User: An arginine at the end of a target helix sits ringed by both chains of an antibody Fv. The target is a UPF0033 domain-containing protein from Hyphomicrobiales, possibly just one domain of it.

Target: MPVDADPGKPGSEQPDSDQPDSDLPRLLDLKGLKCPLPALHTRRALERATPGQRFEVVCTDPMAVIDIPHLVRQLGDIVESSERRAVELVFRIRKA

Starting Fv: VH: QVQLQESGPGLVAPSQSLSITCTVSGFSLTKYDVNWVRQPPGKGLEWLGMIEPYGKTFYNSALKSRLSISKDNSKSQVFLKMNSLHTDDTARYYCAREKNLALAYWGQGTTVTVSS VL: DIVLTQSPASLSASVGETVTITCRASGNAYNMLAWYQQKQGKSPQLLVYYASRLADGVPSRFSGSGSGTQYSLKINSLQPDDFGSYYCQHNGAGVTFGGGTKLEIK

Predicted structure:
């Protein structure tokens, strides 16, 4: 388990390298949360993100079909895809 | 059972550095944010910073140049370091775990006095 | 960062009264606003999250409300155990607390 000891820098999941996992979307697991919670968590994630950062947002609340894309567009960020997996709604989004 | 416990030096001289450890149990540092908050005697709460599950840190902009937060996921410990202490840094220091965009679980806090 | 202005800074009230504490945000907080109670010598305790939802175990005489830049905590029928300090908190890109409201027995 790595310990990040770099003061003052944004947190890093990986050492400074060009490893493929540094480009992987971060999971935002919002299963079980109901309106308005999924949108609020997504807003905070995007507010903390640097340009180009991707997220995979996973929800079970049916309202997320409306709420997540609306929020992402309202913030000026990008919805790259959306899909339904059984009871889950999955949104792939990117900070502009 | 979610628990957080702070451990610090008690008394520190000005210009020195403060190191406080937050030891957590009942949850994984790979899944939850941990925040640091301080409270000078008789005063309000001041957020210091936080560390995300993936290790990204965020700091109070007024204090950012003096703060660093790190963690050891395997030891269930989060670390706060503050450099160049002043007597104004005398406070009770807390760590807290977030739930639902709020600080739902707090440690009991540890008092740090900065005095010569 | 959003600045939270809490008012009043202090308030005296009697048991049985109803009080309201306000928290004004310098920009839209989008209901990412919590309220905490802190009794003398104790750690803060969460009362309200998401502006209006009570945390587990909090008596129903507490209620949070508001949206946008204006938020309130209302305490109906004050009990002796309710005296202490109250803080609002916004959790956005960073975290900020209001300056606090000290609620004292009259």
């Amino acid at each position: 388990m790595p310990v990040d000891a770099d003061p003052g820098k944004p947190g890093s999941e990986q050492p400074d390298s060009d490893q493929p996992d540094s480009d992987l979307p971060r999971l935002l697991d919002l299963k079980g949360l109901k309106c308005p919670l999924p949108a609020l968590h997504t807003r905070r994630a995007l507010e903390r993100a640097t340009p180009g950062q991707r997220f995979e947002v996973v929800c079970t609340d049916p309202m997320a079909v409306i709420d997540i894309p609306h929020l992402v567009r309202q913030l000026g960020d990008i919805v790259e895809s959306s899909e339904r997996r059984a009871v889950e709604l999955v949104f792939r989004i990117r900070k502009a | 059972q979610v628990q957080l416990q702070e451990s610090g030096p008690g008394l520190v001289a000005p210009s020195q550095s403060l190191s406080i450890t937050c030891t957590v149990s009942g949850f994984s540092l790979t899944k939850y944010d941990v925040n640091w908050v301080r409270q000078p005697p008789g005063k309000g709460l001041e957020w210091l910073g936080m560390i995300e599950p993936y290790g990204k840190t965020f700091y109070n902009s007024a204090l950012k140049s003096r703060l660093s937060i790190s963690k050891d996921n395997s030891k269930s410990q989060v670390f706060l370091k503050m450099n160049s202490l002043h007597t104004d840094d005398t406070a009770r220091y807390y760590c807290a775990r977030e739930k639902n965009l709020a600080l739902a679980y707090w440690g009991q806090g540890t008092t740090v006095t900065v005095s010569s | 960062d959003i600045v939270l202005t809490q008012s009043p800074a202090s308030l005296s009230a009697s048991v049985g009264e109803t009080v309201t504490i306000t928290c004004r945000a310098s920009g839209n907080a989008y209901n990412m606003l919590a309220w905490y109670q802190q009794k003398q010598g104790k750690s803060p305790q969460l009362l309200v999250y998401y502006a209006s939802r009570l945390a587990d175990g909090v008596p129903s005489r507490f209620s949070g409300s508001g949206s946008g830049t204006q938020y309130s905590l209302k305490i109906n029928s004050l009990q002796p155990d309710d005296f202490g300090s109250y803080y609002c908190q916004h959790n956005g890109a960073g975290v900020t607390f209001g300056g606090g409201t000290k609620l004292e027995i009259k």

What surrounds that arginine?

Model: R48 lies near R43, R44, L37, L40 and H41 on a helical face, with R26 on a nearby strand. Binder residues are marked HC (heavy chain) or LC (light chain), numbered sequentially along each; unmarked residues are the target's. Every structure and outcome here is a computer prediction, not a measurement.

User: HC D33 forms salt bridges with R44 and R48, and HC E52 with R26 and R48. What happens with HC D33Y and HC E52Y?

Model: The variant scores far below the start. HC Y52 hydrogen-bonds to R48, while HC Y33 only grazes H41 and R44. Removing both negative charges probably leaves the arginines poorly compensated.

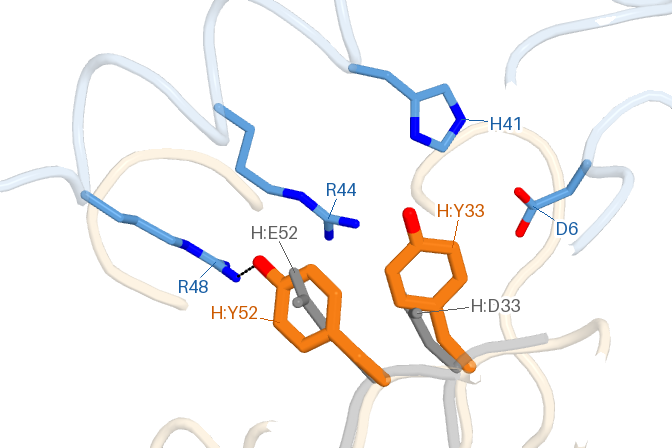
HC D33Y and HC E52Y near D6, H41, R44 and R48, with the old binder overlaid on the new pose (old side chains gray, new orange, target blue). Here and below, any dashes link polar atoms that lie close in one sampled model; the text counts only contacts that most of the models share.

User: HC E98 pairs with R44. How does HC E98D do?

Model: It brings a predicted gain and becomes the working design. The salt bridge survives, and LC M32 now reaches R44. The shorter acid may let that arginine settle closer to the binder.

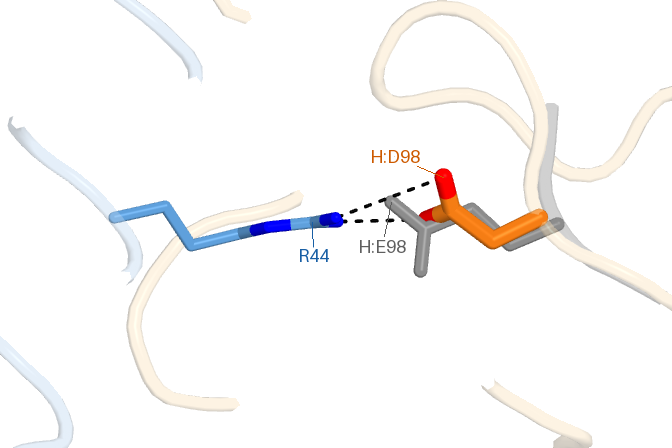
HC E98D beside R44.

User: HC F58 rests against R48, and LC A29 has no regular contact. What about HC F58L with LC A29V?

Model: The score is about level, so neither is kept. HC L58 still meets R48, suggesting the ring is dispensable, and LC V29 stays off the target.

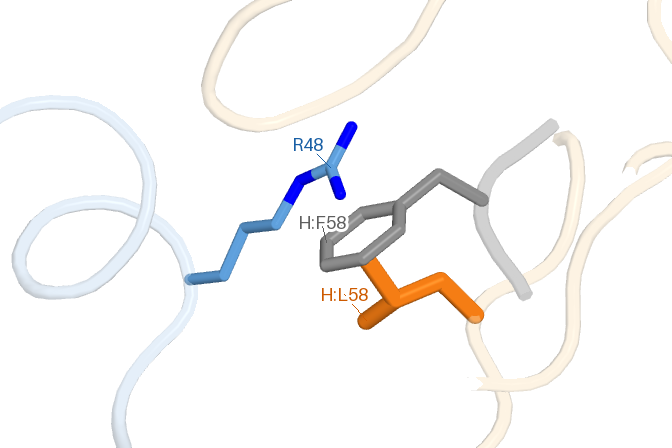
HC F58L beside R48.

User: And LC M32D, where the methionine lies against L40 and R44?

Model: That is a large predicted loss. The aspartate touches L40 but forms no salt bridge. Burying an unpaired charge beside leucine is probably costly.

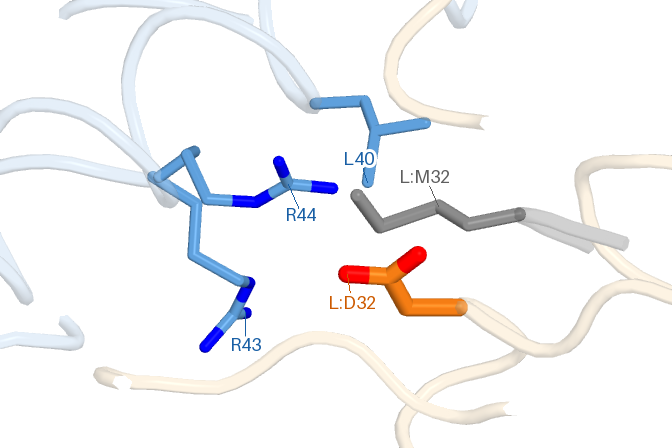
LC M32D with L40, R43 and R44.

User: HC Y54 contacts R26 and hydrogen-bonds to the L27 backbone; LC Y50 covers P36, L37 and L40. What of HC Y54R plus LC Y50R?

Model: This is expected to be a much weaker binder. HC R54 pairs with D16 instead, LC R50 lies on the same nonpolar patch, and HC E52 loses R26. Extra positive charge likely suits this arginine-rich site badly.

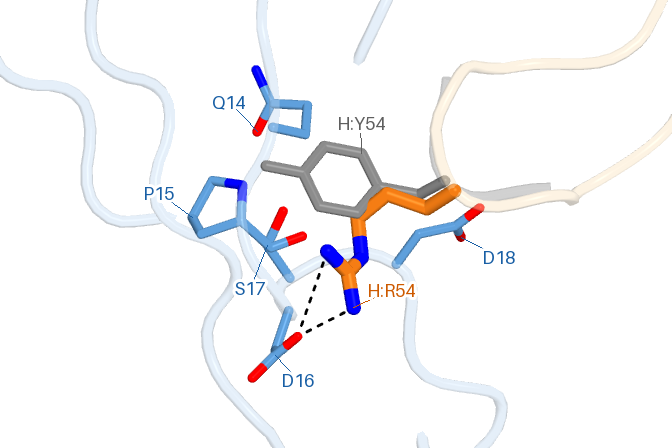
HC Y54R near target residues Q14 through D18, with the old binder overlaid on the new pose.

User: LC Y30 leans on R43, HC F58 on R48, and LC G94 on nothing consistently. Suppose we combine HC F58L, LC Y30H and LC G94L?

Model: The prediction hardly moves, and the working design stands. LC H30 adds a hydrogen bond to R43, HC L58 keeps R48, and LC L94 finds no partner.

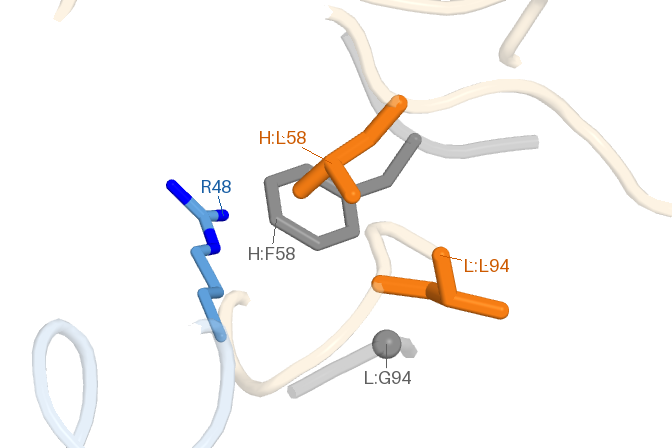
HC F58L and LC G94L, with R48.

User: HC Y54 meets R26 and L27, HC D98 pairs with R44, and HC N100 brushes L33, L37 and H41. What do HC Y54R, HC D98K and HC N100S give?

Model: They score far below the working design. No reliable binding arrangement emerges, so new contacts cannot be read. Lysine facing R44 could turn attraction into repulsion, but the changes are not separated.

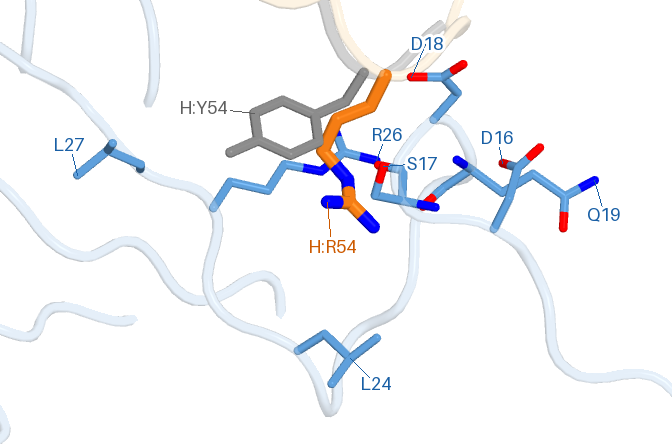
HC Y54R near D16 through Q19, L24, R26 and L27, with the variant overlaid on the earlier pose.

User: HC K56 hydrogen-bonds to the R48 backbone. How about HC K56G with HC Y54N, replacing the tyrosine at R26 and L27?

Model: The predicted loss is large. HC N54 only skims R26, HC G56 only skims D18, and HC D33 loses R48. Both backbone hydrogen bonds vanish, which may loosen this loop's hold.

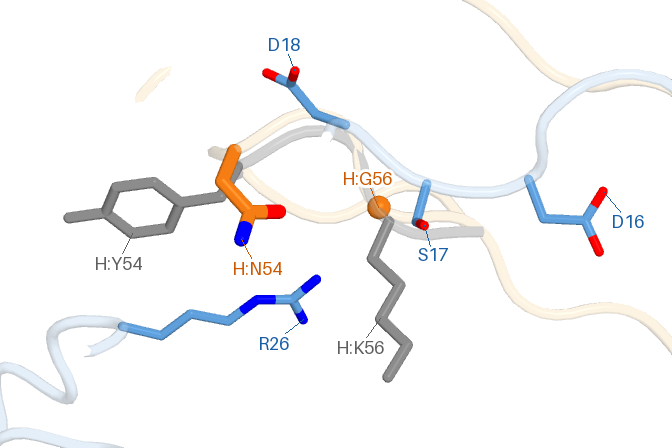
HC K56G and HC Y54N near D16, S17, D18 and R26, with the old binder overlaid on the new pose.

User: HC D33 bridges R44 and R48, LC Y50 covers P36, L37 and L40, and LC R53 hydrogen-bonds to the C35 backbone. What about HC D33E, LC Y50W and LC R53Y?

Model: Expect a much weaker binder. HC E33 retains both salt bridges, LC W50 loses L37, and LC Y53 just brushes P36. All three are bulky or lengthened replacements, so crowding is possible, though unproven.

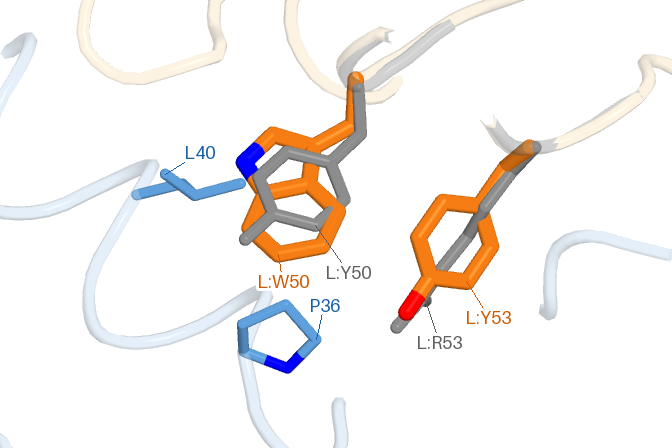
LC Y50W and LC R53Y near P36 and L40, with the old binder overlaid on the new pose.

User: What does LC Y30H do alone, where tyrosine leans on R43?

Model: It scores about the same and is not adopted. Histidine keeps the contact and adds a hydrogen bond, perhaps just offsetting its smaller ring.

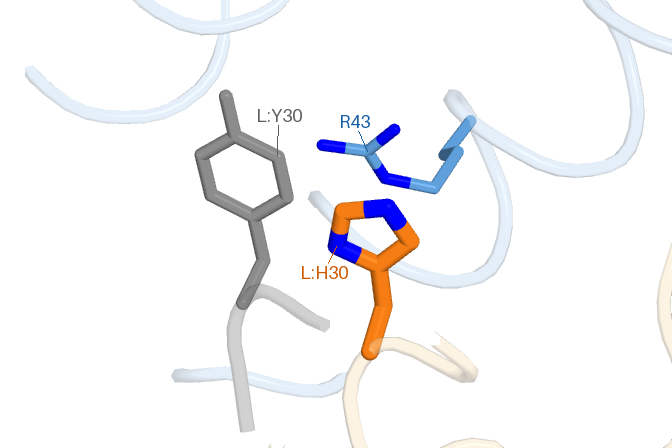
LC Y30H beside R43.

User: LC N91 hydrogen-bonds to R44, LC R53 to the C35 backbone, and HC F58 touches R48. How do HC F58L, LC R53Q and LC N91D fare?

Model: They come out below the working design. HC L58 keeps R48, and LC Q53 disengages. LC D91 pairs with R44 and R48, but HC D33 loses R44 and HC E52 loses R48. The added acid may simply compete with the existing ones.

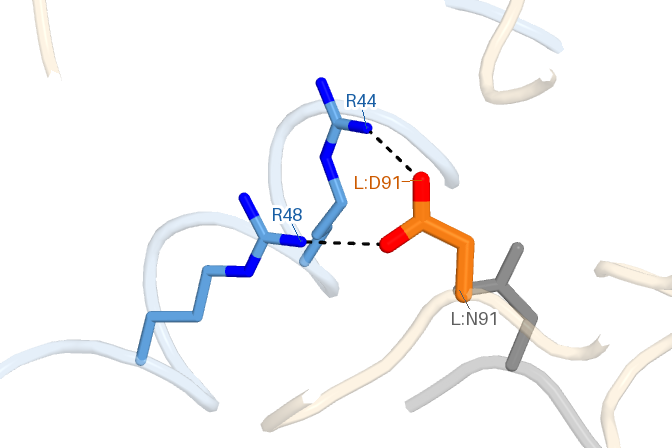
LC N91D with R44 and R48.

User: And HC Y54N by itself, in place of the tyrosine contacting R26 and L27?

Model: There is essentially no predicted difference, so it is left out. Asparagine hardly reaches R26, while the light chain picks up contacts with H41, R43 and R48. The earlier paired loss therefore points to HC K56G, alone or in combination.

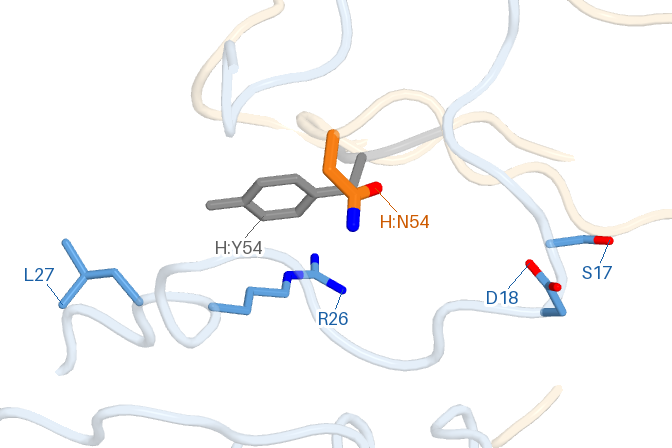
HC Y54N near S17, D18, R26 and L27.

User: What about HC F58L, LC Y30H and LC R53M, whose present residues touch R48, R43 and the C35 backbone, respectively?

Model: This variant scores above the working design and replaces it. HC L58 keeps R48, LC H30 hydrogen-bonds to R43, and LC M53 has no lasting contact. LC Y50 gains H41, while HC E52 loses R48. The first two changes looked neutral before, so LC R53M may help by shedding positive charge, but it is never tested alone, and the variant with glutamine there scored lower.

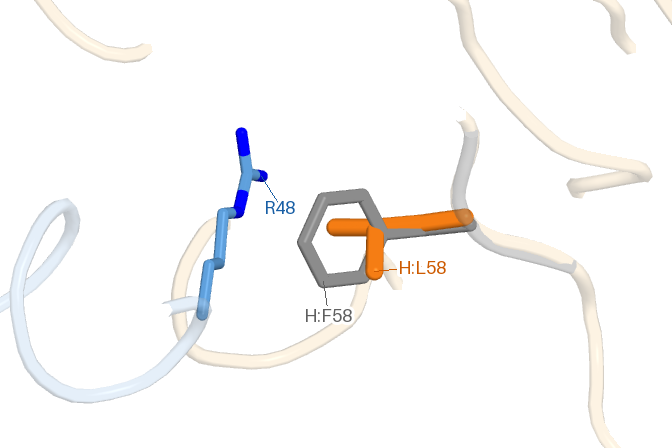
HC F58L beside R48, with the old binder overlaid on the new pose.

User: LC M32 now lies against L40, R43 and R44, and LC V95 grazes R48. What follows from LC M32Q with LC V95D?

Model: A large predicted loss follows. LC Q32 hydrogen-bonds to E47 but leaves R44, LC D95 gains no salt bridge, and LC H30 loses its hydrogen bond. This fits a nonpolar preference at LC 32, though either change could be responsible.

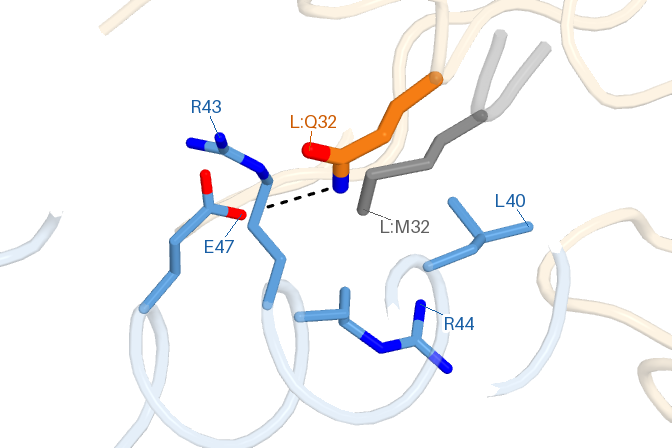
LC M32Q with L40, R43, R44 and E47.

User: HC T57 has no regular contact, while LC Y50 touches L37 and hydrogen-bonds to H41. How about HC T57V and LC Y50T?

Model: The result is expected to be a stronger binder, and both carry forward. LC T50 sits against L40, HC N100 meets L37, and HC E52 regains R48; HC V57 stays clear. A smaller residue at LC 50 may give the helix room to reseat.

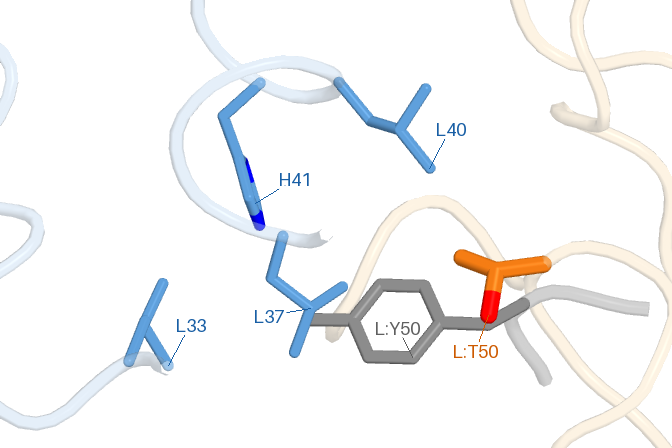
LC Y50T with L33, L37, L40 and H41.

User: HC L101 nestles among L40, H41 and R44, LC H30 hydrogen-bonds to R43, and HC Y59 is off the interface. What of HC Y59E, HC L101T and LC H30K?

Model: Together they give a predicted loss. HC T101 keeps the same neighbours, LC K30 puts positive charge beside R43, and HC E59 touches nothing consistently. Repulsion or poorer nonpolar filling could explain it.

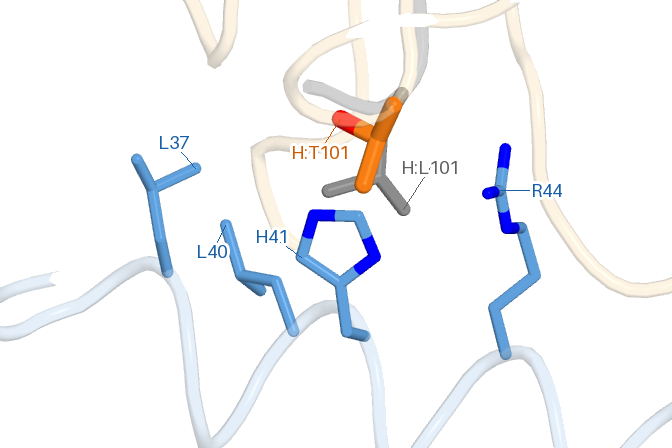
HC L101T with L37, L40, H41 and R44.

User: HC V57 and LC A29 have no regular contacts, and LC N31 brushes L40. What happens with HC V57T, LC A29I and LC N31Q?

Model: The score holds roughly steady, so the working design stays. None of the new residues engages the target. Since restoring threonine at HC 57 costs nothing evident, LC Y50T probably drove the earlier gain.

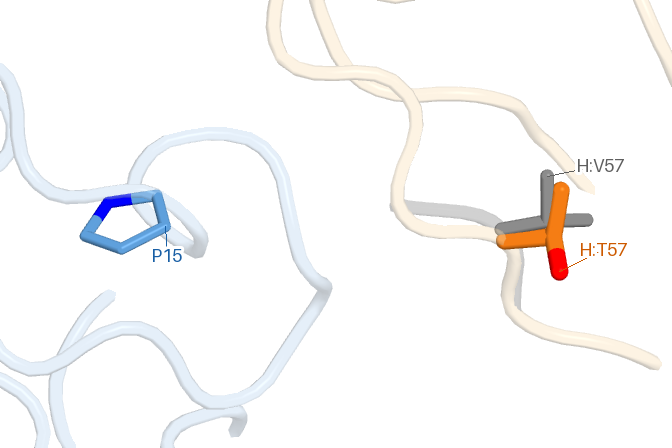
HC V57T, with P15.

User: Which design is best overall?

Model: The one carrying HC T57V, HC F58L, HC E98D, LC Y30H, LC Y50T and LC R53M. It scores far above the start, with a confidently predicted interface.

Final Fv: VH: QVQLQESGPGLVAPSQSLSITCTVSGFSLTKYDVNWVRQPPGKGLEWLGMIEPYGKVLYNSALKSRLSISKDNSKSQVFLKMNSLHTDDTARYYCARDKNLALAYWGQGTTVTVSS VL: DIVLTQSPASLSASVGETVTITCRASGNAHNMLAWYQQKQGKSPQLLVYTASMLADGVPSRFSGSGSGTQYSLKINSLQPDDFGSYYCQHNGAGVTFGGGTKLEIK

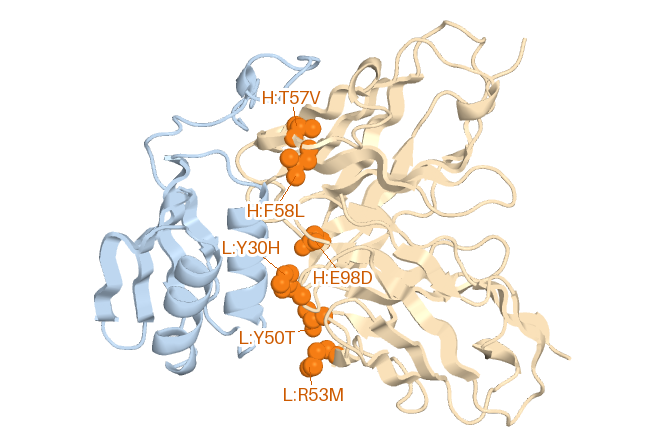
The whole final complex, with the target pale blue, the binder pale orange and side chains that differ from the start as orange spheres.

User: So what does this target want?

Model: The predictions favor acids placed against its arginines: HC D33 for R44 and R48, HC E52 for R26 and R48, and the short HC D98 for R44. Around them, they favor HC K56 reaching the R48 backbone, neutral LC N91 hydrogen-bonding to R44 and R48, nonpolar LC M32 and HC L101 along the helix, and a small residue at LC 50 beside L40. Tyrosine or histidine suits LC 30, and phenylalanine or leucine suits HC 58.

They disfavor removing those acids, adding positive charge, or making LC 32 polar, though much of that evidence comes from combined changes. Extra acids are no sure gain either, as they can end up unpaired or displace existing salt bridges.